The binder covers a surface of a PadR family transcriptional regulator from Bacillales where helices and loops meet a small beta sheet. Acidic side chains lie here alongside hydrophobic patches.

Target sequence: MNNKVALTESIYYILLSLEEPLHGYGIIQKINRLSNDRIDMAAGTLYGALNTLIKKEWIELVSENGPKGKKEYQITDIGIEVLQQEILRLKELVTNGDLYLRGELY

The binder is an antibody Fv, starting from: VH: QVQLQESGPGLVKPSETLSLTCTVSGGFLFGYYLSWVRQPPGKGLEWIGYIKHNGKTSYNPSLKSRLTISVDMSKSQFSLTLSSATAADTAVYYCARMDQVKAVVQAGYWGQGTLVTVSS VL: DIVMTQSPLSLPVTPGEPASISCRSSQSLVSKYGHISLAWYLQKPGQSPQLLIYLASKRASGVPDRFSGSGSGTDFTLKISRVEAEDVGVYYCMQTLQEPFTFGQGTRLEIK

Predicted complex (target, then binder):
């Protein structure tokens, strides 16, 4: 798979939040906590992103009618691979940025 | 291609500590259950326990008092120690990476296994 | 602990004939999400176990169509529609509904 598309920050955090199954409001809360209160995602924006991620098979619906009727989502193996490639991309960016700040980037 | 490989001493003396390491190549540790399973010669499979990347563990109660599983994300390795070894611990030891589908866990990748003999 | 009981423990089969292996759990394997936490593994002679079936009925990648899994609740079956020589080995069912994860005793399939 040639994966050269950078993830948006929102997609990145959604994938990070779904190691274990989680429902939509729980995802919003976890993203807020992970971002140190910087990101406060609106519900409509979240559910649009979740639908897109399901179509891409990066996440899956693990329960349609769980207890209390809440849908729960979890990252798939495809999604983990996408996340891994994004982490590698970000490490390259940080490494080169650090080299620049030390005067060692050529 | 994900590959798992067990390594460690094949012979352990009674009362000493059994120690094994699983090296994962061609794949990722994050998001998986990193598991150990053993099989005494000529017998069935017994689940030992797992560790997740964040250090969370679960141990078979039959072994829990002697068992430690650990992970080193930087080396892409996870390890098993079993203290106070006895002849009953003689087995082929497998490491496995378990994934989730619909929140159900199964072992899609296994190491080749390594025989550990506990003998004086 | 969930006890997994397989039968038969030894299964001699004529090549080309069907085979059926039973696995029974001491309690339901249906998760809180409604999915069945039951998998089947084959350990060929001298090899590591390999995943055949997960979620009770889903074939793992590369597993031939002649393998099928079925069942619900506490009663599960692995079927081989036409046994081939390469199917020789020990078959294990495994539950992962609750810890400790447990295997059946194994069913040794042999060509007679």
């Amino acid at each position: 798979m040639n994966n050269k598309v950078a993830l948006t920050e929102s997609i990145y955090y959604i994938l990070l939040s779904l190691e274990e199954p989680l429902h939509g409001y729980g995802i919003i809360q976890k993203i807020n906590r992970l971002s140190n209160d910087r990101i406060d995602m609106a519900a409509g924006t979240l559910y649009g992103a979740l639908n897109t991620l399901i179509k891409k098979e990066w996440i899956e619906l693990v329960s349609e009618n769980g207890p209390k009727g809440k849908k729960e989502y979890q990252i798939t193996d495809i999604g983990i691979e996408v996340l891994q490639q994004e982490i590698l991309r970000l490490k390259e960016l940080v490494t080169n940025g650090d080299l620049y700040l030390r005067g060692e980037l050529y | 291609q994900v590959q798992l490989q067990e390594s460690g001493p094949g012979l352990v003396k009674p009362s000493e500590t059994l120690s094994l390491t699983c090296t994962v190549s061609g794949g990722f540790l994050f998001g998986y259950y990193l598991s150990w399973v053993r099989q005494p010669p000529g017998k069935g499979l017994e689940w030992i326990g797992y560790i997740k990347h964040n250090g969370k563990t679960s141990y078979n109660p039959s072994l829990k008092s002697r068992l430690t599983i650990s992970v080193d994300m930087s080396k892409s390795q996870f390890s098993l120690t079993l203290s106070s070894a006895t002849a009953a611990d003689t087995a082929v030891y497998y490491c496995a990476r378990m994934d989730q589908v619909k929140a159900v866990v199964q072992a899609g990748y296994w190491g080749q296994g390594t025989l550990v003999t506990v003998s004086s | 602990d969930i006890v997994m009981t397989q039968s038969p423990l030894s299964l001699p089969v004529t090549p080309g004939e069907p085979a059926s292996i039973s696995c029974r759990s001491s309690q339901s394997l249906v998760s809180k999400y409604g999915h069945i936490s039951l998998a089947w593994y084959l350990q060929k002679p001298g090899q590591s176990p390999q995943l055949l079936i997960y979620l009770a009925s889903k074939r793992a990648s590369g597993v031939p169509d002649r393998f099928s899994g079925s069942g619900s609740g506490t009663d599960f079956t692995l079927k081989i529609s036409r046994v081939e020589a390469e199917d020789v080995g020990v078959y294990y069912c495994m539950q992962t509904l609750q810890e400790p994860f447990t295997f059946g005793q194994g069913t040794r399939l042999e060509i007679k």

Numbering runs sequentially along each chain. Binder residues are marked HC or LC, for heavy or light chain, and unmarked residues belong to the target. All structures and binding outcomes here come from computation, and none has been measured.

At the outset, CDR-H1 lies against the helix bearing Asp77, Ile80 and Gln84, and CDR-H2 meets the loop residues Glu19 and Glu20. CDR-H3 and CDR-L1 cover the strands around Val62, Glu72 and Gln74. Each candidate is built on and compared with the template, the best design so far.

## Candidate 1

With HC alanine 103 to glycine, the variant is predicted to bind more strongly than the starting design. Both residues only graze Val62 and Gln74, but in CDR-H1, HC Phe30 and the backbone of HC Gly31 now engage Glu19. Removing the methyl group may let the binder settle differently, although HC Lys102 loses its hydrogen bond to Leu61. This becomes the template.

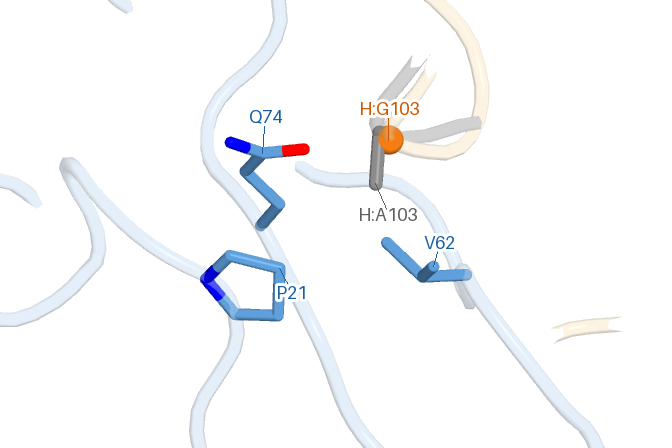
HC alanine 103 to glycine beside Pro21, Val62 and Gln74, with the old side chain gray, the new one orange and target residues blue. Only one of the repeated predictions is pictured each time, with dashes for its possible hydrogen bonds; the description keeps to bonds found in a majority of the models.

## Candidate 2

The variant pairing HC glycine 31 to asparagine with HC aspartate 99 to glutamate is predicted to be strongly affinity-lowering. HC Gly31 had a backbone hydrogen bond to Glu19, and HC Asp99 sat near the similarly charged Asp77. A longer acid might worsen that repulsion, but the complex cannot be modelled reliably, so the cause stays open.

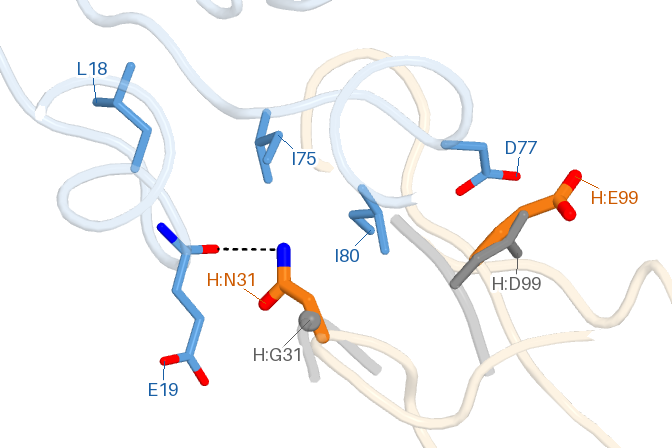
HC glycine 31 to asparagine and aspartate 99 to glutamate, with Glu19, Asp77 and Ile80.

## Candidate 3

Once HC phenylalanine 30 to tryptophan and HC glycine 31 to phenylalanine are made, the binder is expected to grip more tightly. HC Trp30 turns to Ile87, giving up Glu19, Ile80 and Leu83. HC Phe31 takes these over and also reaches Leu16 and Ile75, filling a largely hydrophobic pocket. In CDR-H3, hydrogen bonds form to Leu61 and Gln74. Both mutations are carried forward.

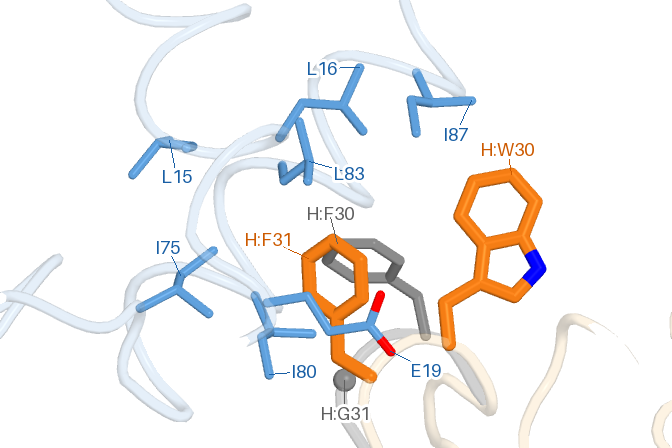
HC phenylalanine 30 to tryptophan and glycine 31 to phenylalanine among Leu16, Glu19, Ile75, Ile80, Leu83 and Ile87.

## Candidate 4

Mutating HC phenylalanine 31 to serine weakens predicted binding. Serine only brushes the pocket that the ring filled. HC Trp30 moves in toward Leu16, Glu19 and Ile75, apparently without making up the difference. This single mutation shows that the phenylalanine contributes in this template.

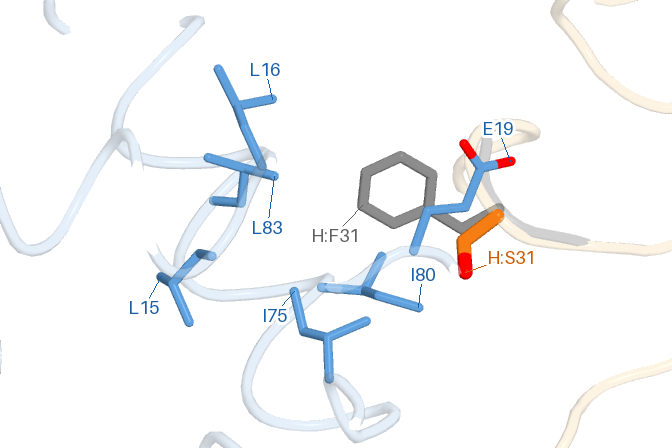
HC phenylalanine 31 to serine, facing Leu16, Ile75, Ile80 and Leu83.

## Candidate 5

As far as predicted binding goes, HC phenylalanine 31 to proline with LC isoleucine 36 to threonine is detrimental. Proline keeps Glu19 and Ile80 but misses Leu16, Ile75 and Leu83, and HC Trp30 again shifts inward. LC position 36 has no stable contact either way, so the emptier pocket is the likelier cause.

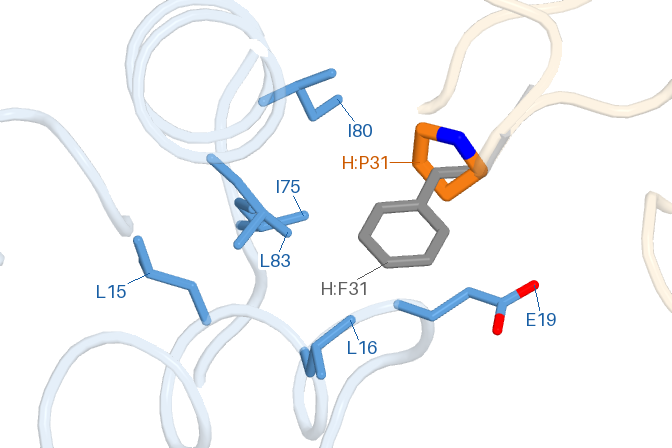
HC phenylalanine 31 to proline near Glu19 and Ile80.

## Candidate 6

With HC histidine 53 to valine and LC lysine 32 to arginine introduced, predicted affinity falls. Valine cannot replace the histidine's hydrogen bond to Glu19, whereas arginine rests against Pro67 as lysine did. The missing polar partner for Glu19 is the more plausible cost, though neither mutation is tested alone.

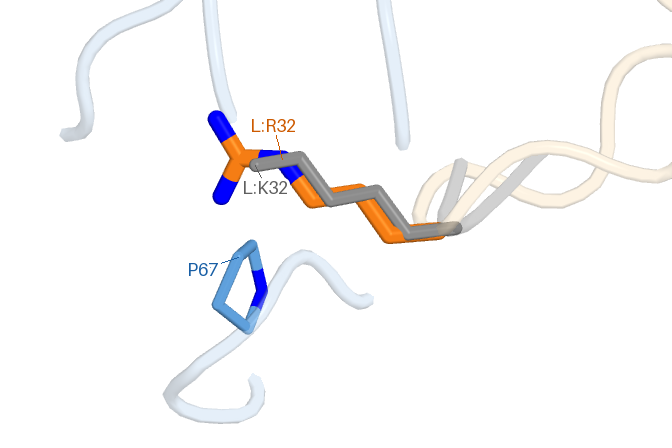
LC lysine 32 to arginine beside Pro67.

## Candidate 7

Carrying HC phenylalanine 31 to leucine and HC tyrosine 32 to glutamine, the variant is predicted to bind far less strongly than the template. Leucine reaches only Glu19 and Ile80. The tyrosine hydrogen-bonded to Asp77 and leaned on Ile80, and glutamine hardly meets either. HC His53 and LC Lys32 also lose their contacts, suggesting a wider loosening.

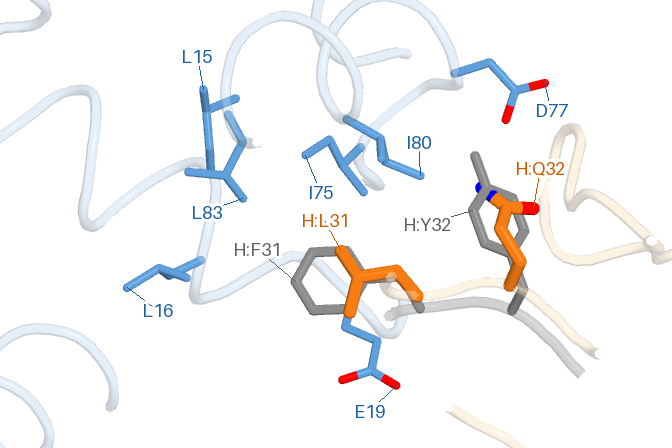
HC phenylalanine 31 to leucine and tyrosine 32 to glutamine near Glu19, Asp77 and Ile80.

## Candidate 8

The combination of HC phenylalanine 28 to tryptophan and HC phenylalanine 31 to glycine is computed to be roughly affinity-preserving. Glycine vacates the pocket, but HC Trp30 moves onto Leu16, Glu19 and Ile75, while HC Trp28 extends from Gln84 to Ile80, Leu83 and Ile87. Neighbouring rings can apparently cover the same hydrophobic surface between them. The template stays.

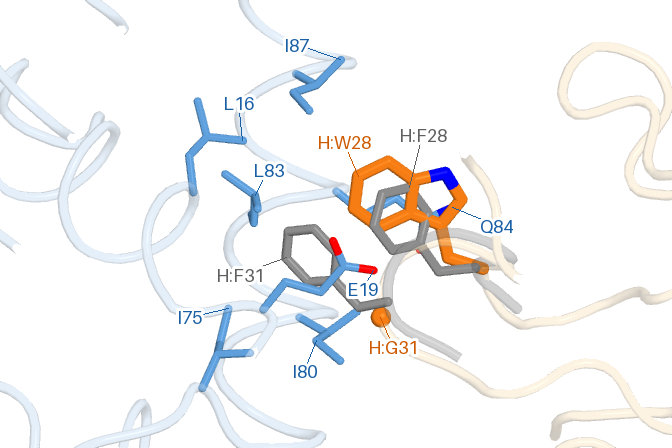
HC phenylalanine 28 to tryptophan and phenylalanine 31 to glycine, with Ile80, Leu83, Gln84 and Ile87.

## Candidate 9

Once LC tyrosine 33 to proline is made, the binder is expected to grip far more loosely. The tyrosine spread across Pro21, Val62, Ser63, Pro67 and Glu72, hydrogen-bonding to the last. Proline retains only Val62 and Ser63, and LC Lys32 leaves Pro67. Lost coverage probably explains this, perhaps compounded by proline reshaping CDR-L1.

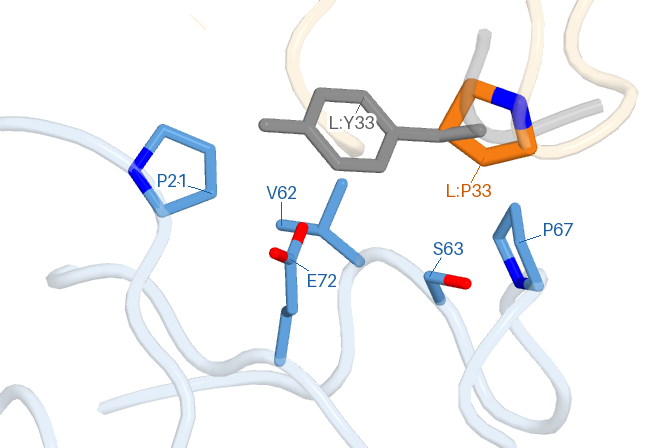
LC tyrosine 33 to proline among Pro21, Val62, Ser63, Pro67 and Glu72.

## Candidate 10

Together, HC tyrosine 32 to leucine and HC glycine 103 to leucine sharply weaken predicted binding. The first removes the hydroxyl that served Asp77, and the second adds a branched hydrophobe where the backbone bonds to Gln74. No dependable bound arrangement emerges, so the new contacts cannot tell us which matters more.

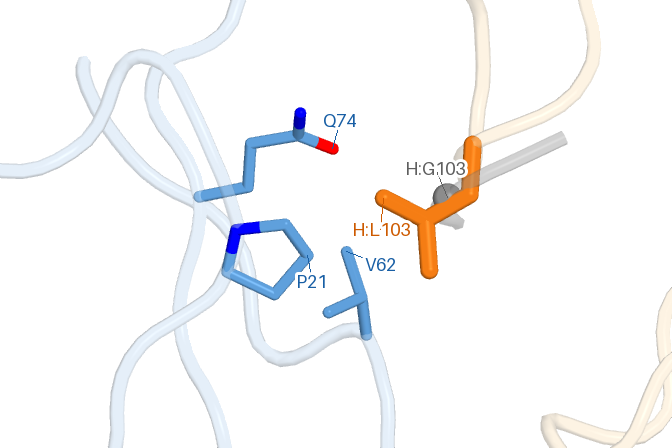
HC glycine 103 to leucine near Pro21, Val62 and Gln74.

## Candidate 11

For predicted binding, HC phenylalanine 31 to histidine with HC lysine 102 to tyrosine is highly detrimental. Histidine bonds to the Glu19 backbone but loses Leu16 and Leu83. Tyrosine keeps the backbone bond to Glu60, yet only leans on Leu61, where lysine made a hydrogen bond. A polar ring in the pocket and lost positive charge on an acidic surface could both contribute.

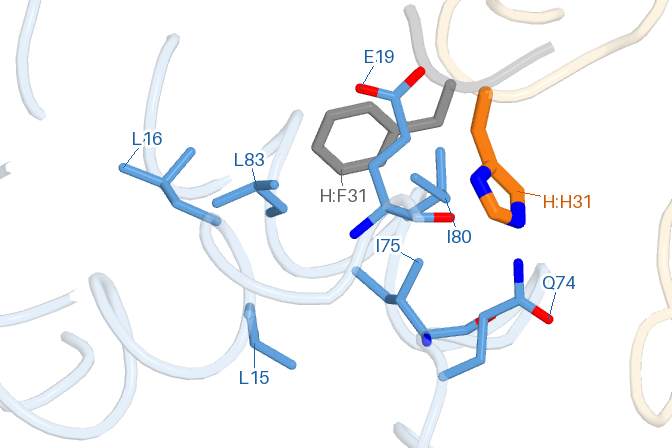
HC phenylalanine 31 to histidine, with Leu16, Glu19, Gln74, Ile75, Ile80 and Leu83.

## Candidate 12

With HC lysine 52 to histidine and HC glycine 103 to serine in place, predicted affinity falls steeply. Lysine formed salt bridges with Glu19 and Glu20, while the shorter, mostly neutral histidine engages only Glu19. Serine preserves the backbone bond to Gln74, though HC Gln100 packs less against that residue. I suspect mainly the lost salt bridges.

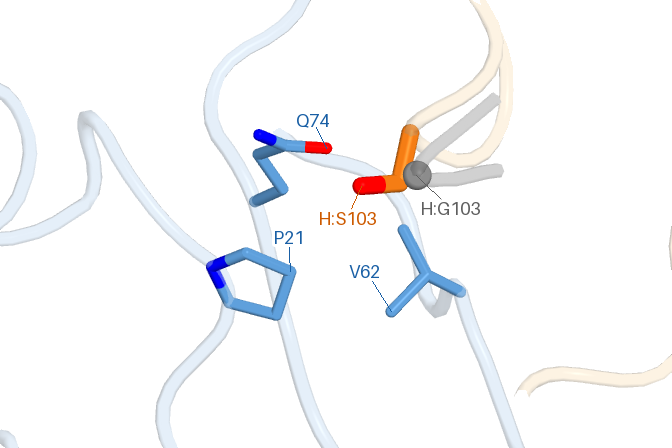
HC glycine 103 to serine near Pro21, Val62 and Gln74.

## Candidate 13

The variant with HC phenylalanine 31 to tyrosine and HC tyrosine 32 to aspartate is predicted to bind much less strongly. HC Tyr31 stays in the pocket, bonding to the Leu16 backbone but losing Leu83. HC Asp32 abandons Asp77 and Ile80, and replacing a hydrogen-bond donor with an acid near Asp77 is likely to be unfavorable.

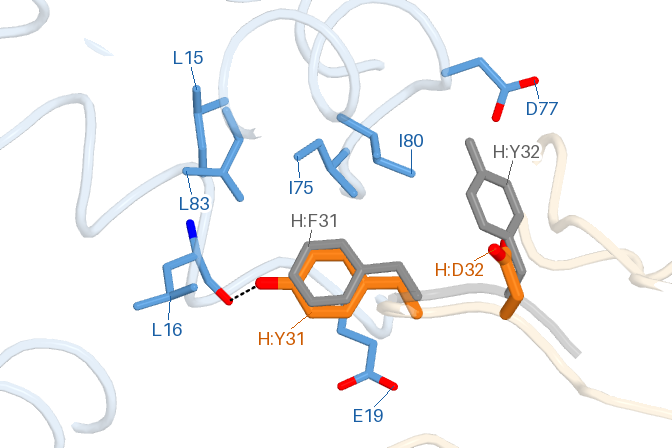
HC phenylalanine 31 to tyrosine and tyrosine 32 to aspartate, with Leu16, Asp77, Ile80 and Leu83.

## Candidate 14

HC phenylalanine 28 to serine is computed to be about affinity-preserving. The ring lay against Gln84, and serine hydrogen-bonds to it instead, apparently an even exchange. The template is unchanged.

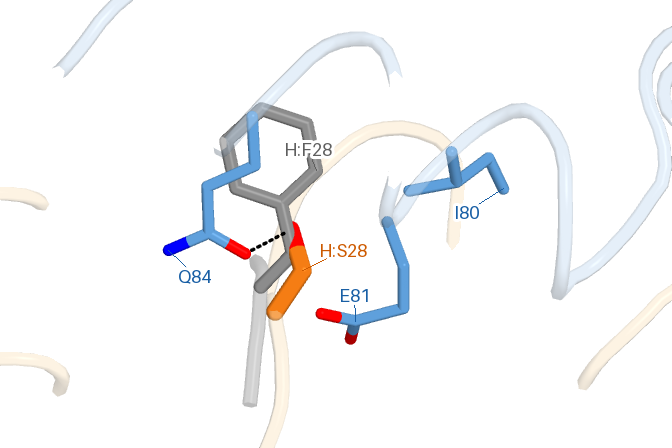
HC phenylalanine 28 to serine near Ile80, Glu81 and Gln84.

## Candidate 15

Once HC phenylalanine 28 to serine is combined with HC tryptophan 30 to isoleucine, the binder is expected to grip more tightly. Serine again bonds to Gln84, and isoleucine trades the tryptophan's Ile87 contact for Ile80, Leu83 and Gln84. Since serine alone was neutral, the isoleucine's fit against the helix probably supplies the gain, despite lost hydrogen bonds from HC His53 and LC Tyr33. Both mutations enter the template.

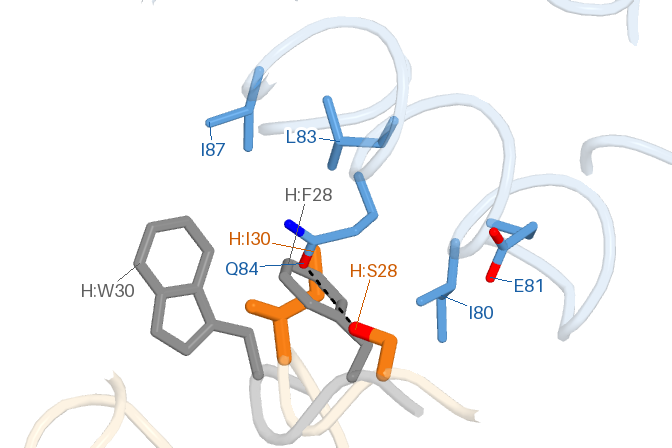
HC phenylalanine 28 to serine and tryptophan 30 to isoleucine along Ile80, Leu83, Gln84 and Ile87.

## Candidate 16

Mutating HC valine 101 to lysine and HC glycine 103 to asparagine strengthens predicted binding. Valine only skimmed Glu60, whereas lysine forms a salt bridge with Asp77, possibly offsetting the nearby HC Asp99. Asparagine keeps the backbone bond to Gln74 and adds contact with Pro21, and LC Tyr33 regains its bond to Glu72. The credit cannot be divided, and both are carried forward.

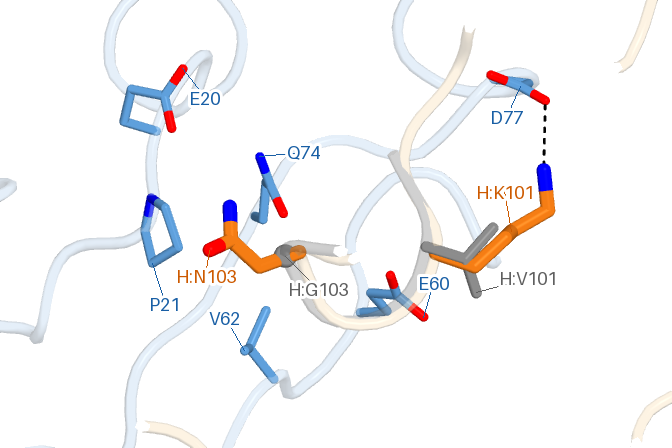
HC valine 101 to lysine and glycine 103 to asparagine, with Pro21, Glu60, Gln74 and Asp77.

## Candidate 17

In terms of predicted binding, HC lysine 102 to tyrosine with LC histidine 35 to tryptophan is severely detrimental. The old residues hydrogen-bonded along the strand at Glu60, Leu61 and Val62. Now tryptophan finds no lasting partner, tyrosine meets Asn36 outside the original site, and HC Ile30 leaves Ile80 and Leu83. The binder seems to shift once its hold on the strand is gone.

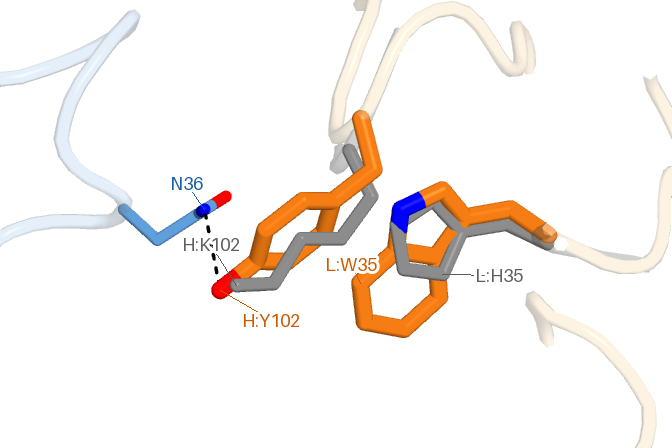
HC lysine 102 to tyrosine and LC histidine 35 to tryptophan, with Asn36 and the old binder laid onto the new pose.

## Candidate 18

With HC phenylalanine 31 to methionine and LC histidine 35 to serine introduced, predicted affinity falls. Methionine touches the same pocket residues as phenylalanine, but serine loses the hydrogen bond to the Val62 backbone. That bond is the visible loss, although a flexible methionine might also fill the pocket less well.

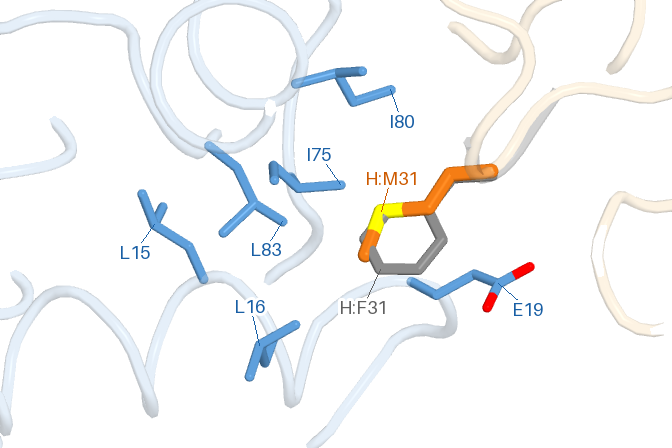
HC phenylalanine 31 to methionine among Leu16, Glu19, Ile75, Ile80 and Leu83.

## The final design

The best design is candidate 16, with HC Ser28, Ile30, Phe31, Lys101 and Asn103 and an unchanged LC. It is predicted to bind far better than the start, and its confidently modelled interface again includes the bond from HC His53 to Glu19.

Final sequence: VH: QVQLQESGPGLVKPSETLSLTCTVSGGSLIFYYLSWVRQPPGKGLEWIGYIKHNGKTSYNPSLKSRLTISVDMSKSQFSLTLSSATAADTAVYYCARMDQKKNVVQAGYWGQGTLVTVSS VL: DIVMTQSPLSLPVTPGEPASISCRSSQSLVSKYGHISLAWYLQKPGQSPQLLIYLASKRASGVPDRFSGSGSGTDFTLKISRVEAEDVGVYYCMQTLQEPFTFGQGTRLEIK

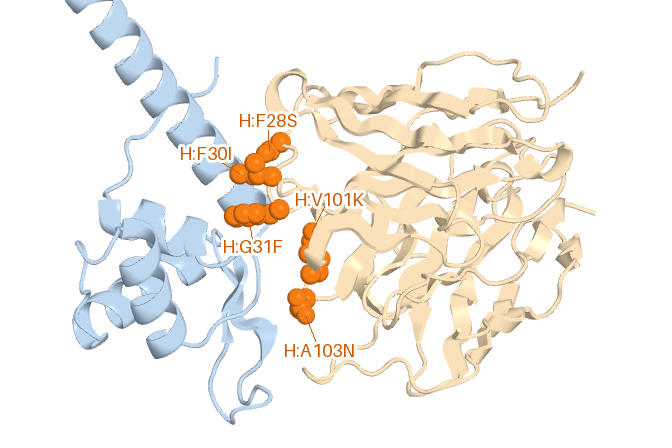
The final complex, with the target pale blue, the binder pale orange and side chains that differ from the start as orange spheres.

The predictions favor hydrophobic coverage of Leu16, Ile75, Ile80 and Leu83, best supplied here by HC Phe31 with HC Ile30 beside it. HC position 28 accepts either a ring or a small donor for Gln84. Around this patch they favor positive charges and hydrogen-bond donors facing the acids: HC Lys52 and His53 at Glu19 and Glu20, and HC Tyr32 and Lys101 at Asp77. Along the sheet they favor the broad ring of LC Tyr33, the strand hydrogen bonds of HC Lys102 and LC His35, and glycine or asparagine at HC position 103.

They disfavor emptying the pocket without compensation, placing an acid at HC position 32, and giving up the polar contacts to the glutamates or the strand backbone. Much of this rests on paired mutations, so the clearest individual cases for keeping a side chain are HC Phe31 and LC Tyr33.